Biochemist: The site on this Actinomycetota Lrp/AsnC ligand-binding domain mixes greasy side chains with polar backbone groups. How can a 77-residue minibinder satisfy both?

The target sequence: MVQAYILIQTEVGKAAAVAAEIAGSPGVLSAEDVTGPYDVIVRAEAENVDQLGKMVTSRIQETEGITRTLTCPVVHL

The starting binder: HLNATVTEEVAESKSIRVPIFTIEVNGEVTYRLVVVIDEDGNVTVALPVLSSDDLEVPISDELRELLRDIVDDYLSQ

Computed backbone of the complex, before any changes:
């Protein structure tokens, strides 16, 4: 199992709606709208990085208002 | 050793604070470092992947120390 943060940019005014829709998705531990260079921060879990990437691609296709995503696996320093 | 220029942008809500550092090493290579601080003060570190296959690529000891120093400096402020 791997966890990642997914940083999402949305169309203007869509952050809350995108966060709410994504929060109900399988593998999503949390989703919340934020301010700053990104609009939504998602914490997600998948079996591996490939499955994580497929989940992210699927969410982009199914969710209106997403303009960019950046997938950031959790690391230990 | 690495010559690094670090700039910071912050994504945040009431629940989390997410400093995002852009790191230029030797003027030519850019990395991003994502730090997530939750409302309990727990700190999680994440790195954007270049591709889904690169998750298991080792971080060099020099890069790891640079990233750790950035996190520690931020947290000590």
């Amino acid at each position: 199992m791997v966890q990642a943060y997914i940083l999402i940019q949305t169309e203007v005014g869509k952050a809350a709606a995108v966060a709410a829709e994504i929060a109900g998705s399988p593998g999503v531990l949390s989703a919340e709208d934020v301010t700053g260079p990104y609009d939504v921060i998602v914490r997600a879990e998948a079996e591996n990085v490939d499955q994580l990437g497929k989940m992210v691609t699927s969410r982009i296709q199914e969710t209106e208002g997403i303009t960019r995503t950046l997938t950031c696996p959790v690391v230990h320093l | 050793h690495l010559n690094a220029t670090v700039t910071e942008e912050v994504a945040e809500s009431k629940s989390i604070r997410v400093p995002i550092f852009t790191i230029e090493v030797n003027g030519e290579v850019t990395y991003r470092l994502v730090v997530v601080i939750d409302e309990d003060g727990n700190v999680t570190v994440a790195l954007p992947v270049l591709s889904s296959d690169d998750l298991e690529v080792p971080i060099s000891d020099e890069l790891r120390e640079l990233l750790r120093d950035i996190v520690d400096d931020y947290l000590s402020q």

Structural biologist: It must cover the hydrophobic surface without stranding hydrogen-bonding groups. All structures and outcomes here are computed, with no experimental confirmation.

Biochemist: The first step makes the replacements E12→Y + I16→G.

Structural biologist: The pair is predicted to be strongly deleterious. Originally, E12 in strand 1 hydrogen-bonds through its backbone to target T35, while I16 in strand 2 covers target E32, V34 and I41. Glycine probably gives up that cover, but the variant has no reliable placement to inspect.

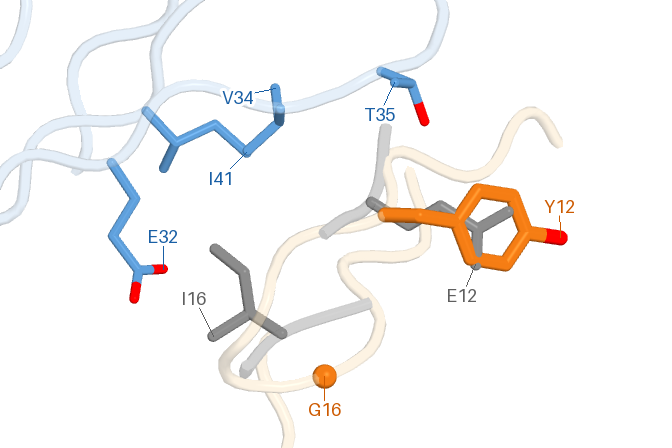
E12→Y + I16→G beside target E32, V34, T35 and I41, with old side chains gray, new ones orange and target residues blue. These views use one predicted model apiece and draw its polar contacts as dashes; the description keeps to bonds found in a majority of the models.

Biochemist: What about A11→Y + L55→M?

Structural biologist: It scores far below the working design, still the starting sequence. Alanine rests against target V34; tyrosine instead reaches target P37 and Y38, and binder E9 and I16 lose contacts, suggesting crowding. In a loop, methionine keeps target V49 but trades P73 for L52 and T71.

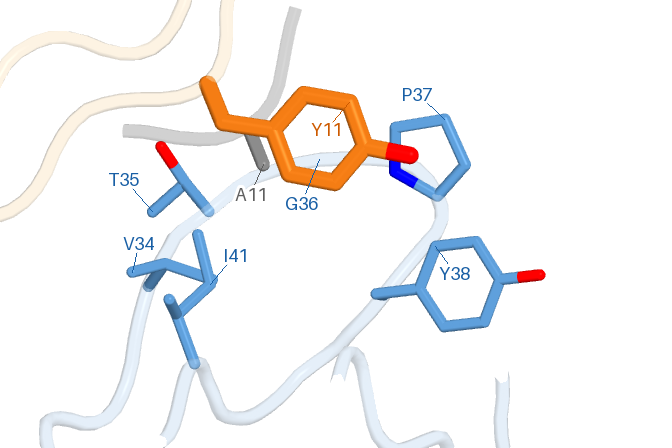
A11→Y with target V34 through Y38 and I41.

Biochemist: And A11→Y + L47→Y?

Structural biologist: This underperforms badly in silico. Y47 in strand 4 preserves leucine's backbone bond to target P73 and contact with target V75. Y11 again leaves target V34, with the same losses nearby, making it the likelier cause.

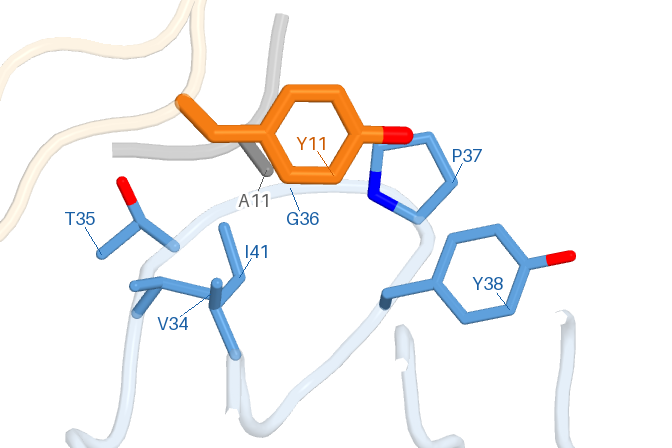
A11→Y near target V34, G36, P37 and Y38.

Biochemist: Next, R32→W + R64→A?

Structural biologist: The prediction is strongly deleterious, with no trustworthy arrangement. R32 in strand 3 only grazes target Y38 and L70 beforehand. The helix's R64 hydrogen-bonds to target H76's backbone and lies against target L77, neither of which alanine's methyl is likely to manage.

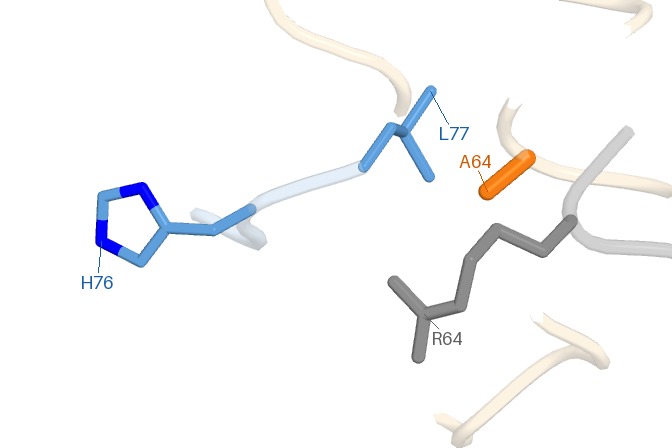
R64→A laid onto the earlier pose, by target H76 and L77.

Biochemist: How does E9→V + L47→D fare?

Structural biologist: It scores far below the working design, and its placement is uncertain. E9 originally touches target P37. Aspartate would put a charge where leucine meets hydrophobic target V75, plausibly a costly exchange.

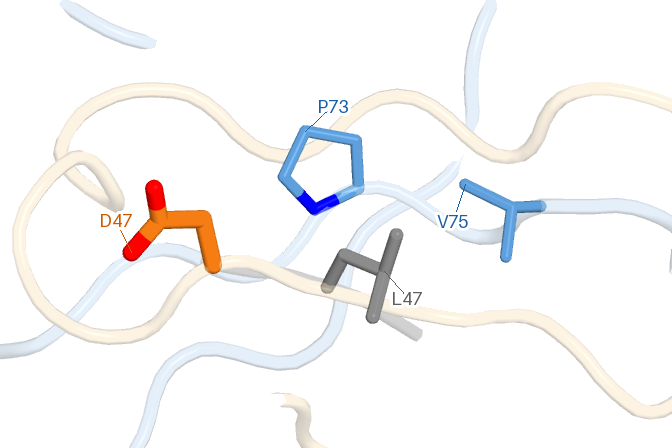
L47→D laid onto the earlier pose, by target P73 and V75.

Biochemist: E12→L + A46→R?

Structural biologist: Heavy underperformance in silico, without a dependable complex. Leucine could in principle keep the backbone bonds to target T35. A46 sits against target C72, where a long, charged arginine may fit poorly.

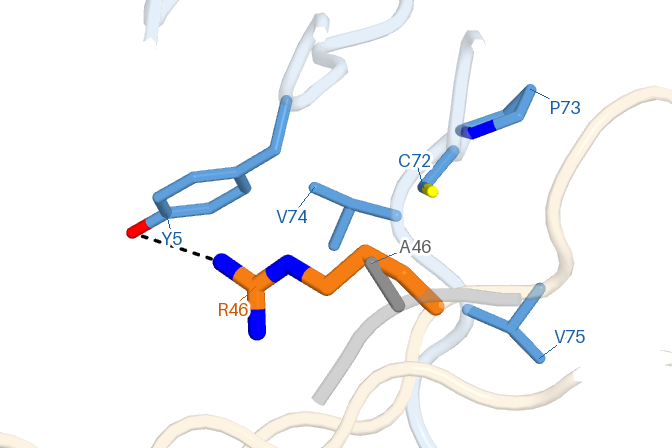
A46→R among target Y5 and C72 through V75.

Biochemist: What happens with E9→Y + S52→D?

Structural biologist: That step is predicted to be highly deleterious. E9's contact with target P37 and loop residue S52's with target V49 both vanish, and binder residues 11 to 13 lose contacts too. The new aspartate might add repulsion, since neighboring binder D53 already lies near target D50.

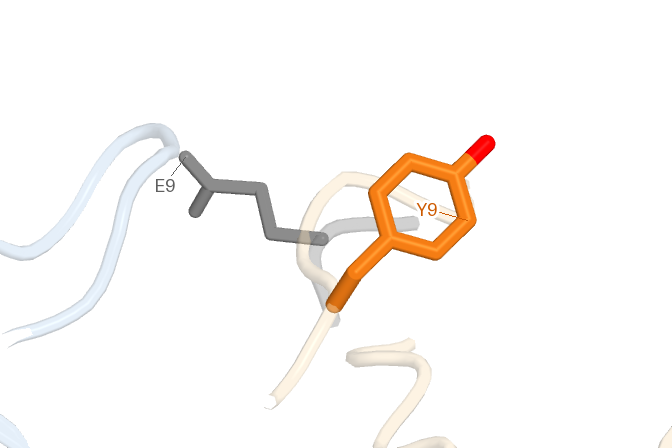
E9→Y, with the old binder laid onto the new pose and no target residue close enough to draw.

Biochemist: And A46→M + R64→E?

Structural biologist: It scores below the working design. Methionine extends beyond target C72 to Y5, P73 and V74, but binder L47 loses its backbone bond to target P73, perhaps because the bulk pries the strands apart. Glutamate, unable to donate arginine's hydrogen bond to target H76, merely brushes target L77.

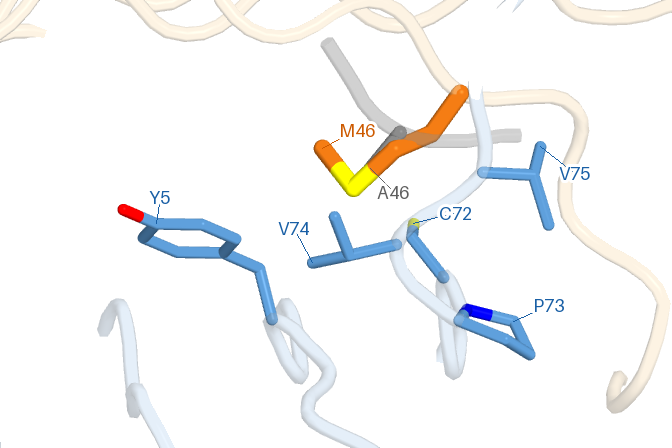
A46→M with target Y5, C72, P73, V74 and V75.

Biochemist: S13→V + T44→I?

Structural biologist: The pair underperforms severely in silico. In the working design, loop residue S13 hydrogen-bonds to target E32 and touches target V34, while T44 meets target Y5 and V74. Both replacements swap a hydroxyl for hydrocarbon, but no credible complex emerges to show which matters.

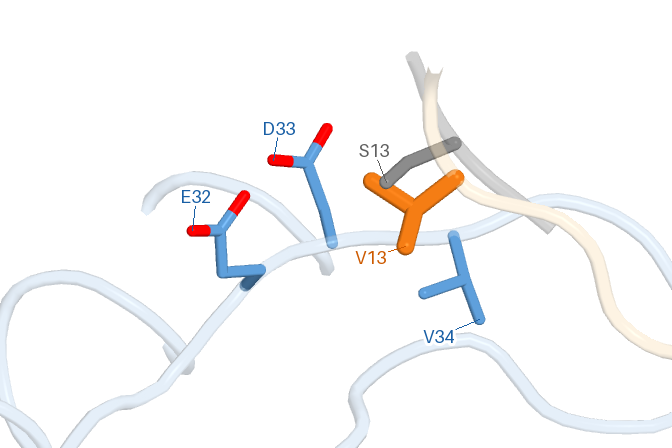
S13→V beside target E32, D33 and V34.

Biochemist: What of A11→G + A46→S?

Structural biologist: It is predicted to be deleterious. Serine keeps alanine's contact with target C72. Glycine leaves target V34, only skimming T35 and G36, and binder S13 and I16 lose contacts. Position 11 may suit something between glycine and tyrosine in size.

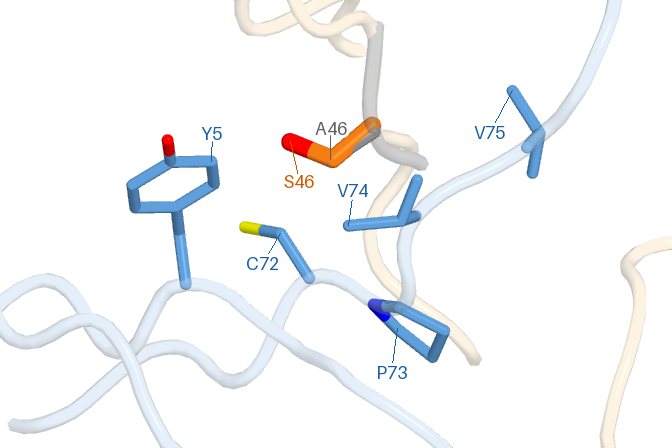
A46→S with target Y5 and C72 through V75.

Biochemist: Then S13→A + I16→L?

Structural biologist: The predicted effect is neutral. Alanine still touches target V34 but gives up the hydrogen bond to target E32, so that bond looks dispensable. Leucine has only glancing contact with target E32 and I41, while binder V18 now meets I41, possibly compensating. Neither replacement is kept.

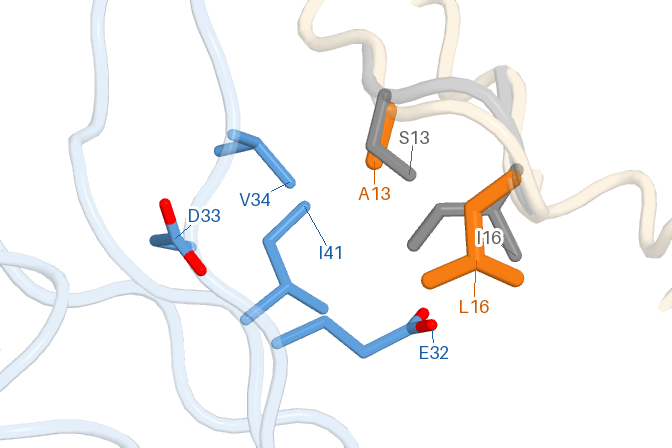
S13→A + I16→L with target E32, D33, V34 and I41.

Biochemist: How about V36→W + L47→A?

Structural biologist: It scores far below the working design. Tryptophan in strand 3 still meets target Y5, while alanine keeps the bond to target P73 but loses target V75. Binder I20 leaves target L7, and binder V49 loses its backbone bond to target T71. The large ring may distort the fit.

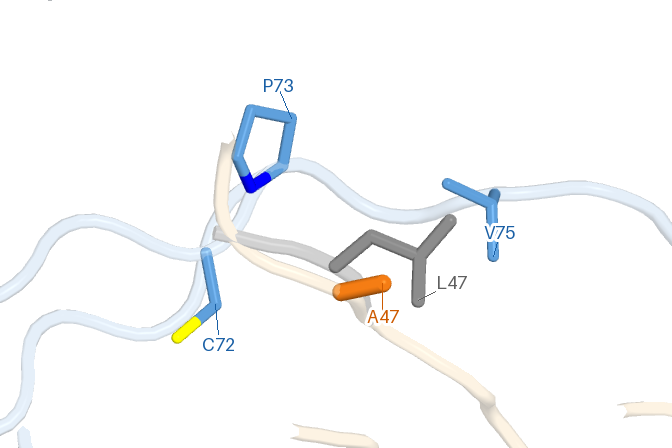
L47→A near target C72, P73 and V75.

Biochemist: And E12→D + L47→A?

Structural biologist: This is predicted to be neutral, so the working design stands. Aspartate retains the backbone bonds to target T35 and adds another hydrogen bond there. Alanine now holds both target P73 and V75. That points toward tryptophan as the previous step's problem, although aspartate could be masking a cost.

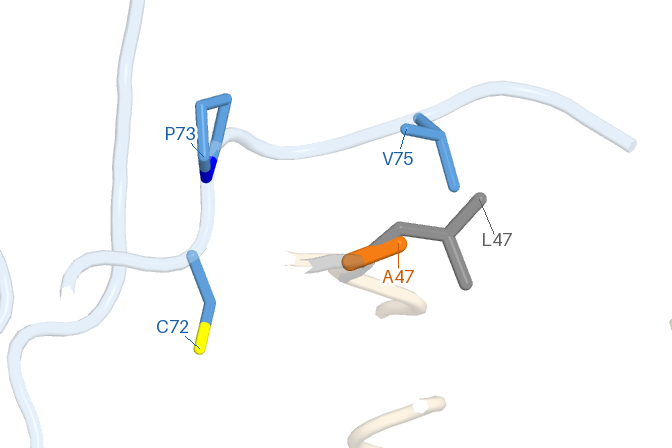
L47→A beside target C72, P73 and V75.

Biochemist: V29→G + E56→D?

Structural biologist: It outperforms the working design in silico, and both replacements carry forward. Neither position, in strand 3 and a loop respectively, touches the target consistently before or after. Binder A11 and V45 even lose side-chain contacts, so the interface contacts leave the gain unexplained.

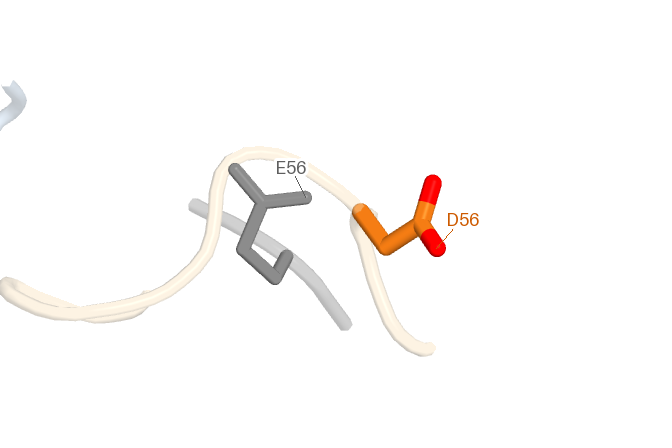
E56→D, with no target residue close enough to draw.

Biochemist: What does P19→V + P48→A do?

Structural biologist: It is predicted to be beneficial and becomes the working design. Position 19 makes no lasting target contact either way, and A48 meets target L70 and C72 as proline does. Binder R32 gains target L70, binder V34 shifts from target L7 to C72, and binder A11 regains target V34. Both replacements restore a backbone NH in a strand, which may steady the sheet, though their shares cannot be separated.

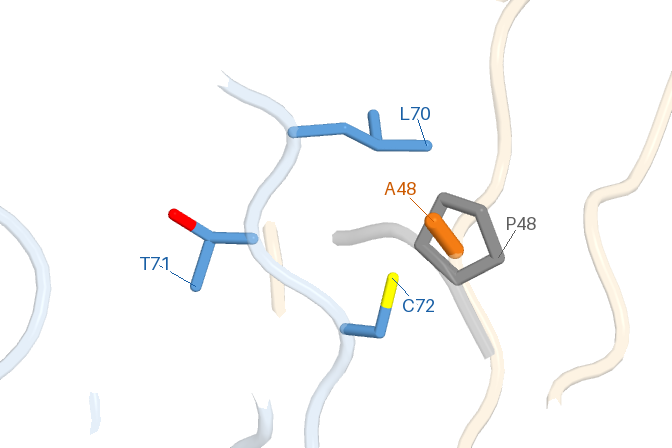
P48→A against target L70, T71 and C72.

Biochemist: And L47→N + R64→F?

Structural biologist: It scores far below the updated working design. Polar asparagine keeps the backbone bond to target P73 but loses target V75. Phenylalanine touches target V75 and L77 yet cannot hydrogen-bond to H76. The added hydrophobic contact apparently fails to repay those losses.

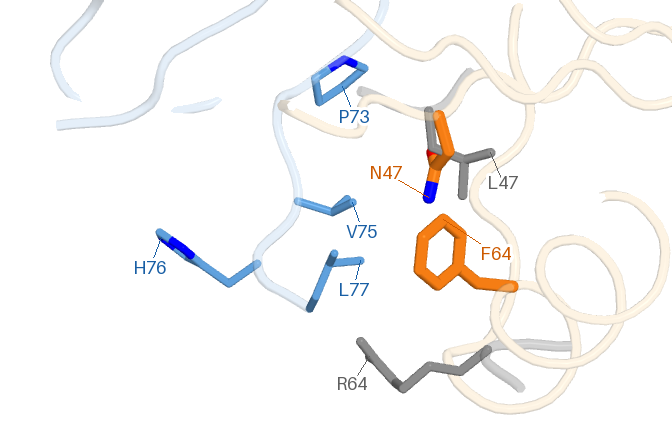
L47→N + R64→F with target P73, V75, H76 and L77.

Biochemist: Which design is best overall?

Structural biologist: The one carrying P19→V + V29→G + P48→A + E56→D. It scores far above the start, with a confidently predicted interface.

Its sequence: HLNATVTEEVAESKSIRVVIFTIEVNGEGTYRLVVVIDEDGNVTVALAVLSSDDLDVPISDELRELLRDIVDDYLSQ

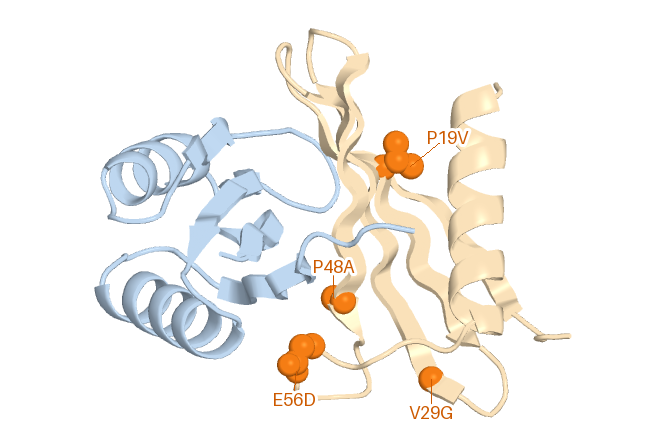
The final complex, with target pale blue, binder pale orange and side chains differing from the start as orange spheres.

Biochemist: So what does this target want?

Structural biologist: The predictions favor backbone pairing, from binder 45 and 47 to target V75 and P73, and from binder 12 to target T35. Around it they favor alanine at 11 against target V34, alanine at 46 and 48 against target C72, and aliphatic side chains at 16 and 47 for target I41 and V75. Acidic residues suit 12, and arginine at 64 serves target H76 and L77.

Since replacements come in pairs, individual preferences remain inferences. The predictions argue against bulk at 11, 36 and 46, glycine at 11 or 16, aspartate or asparagine at 47, losing arginine at 64, and strand prolines at 19 and 48.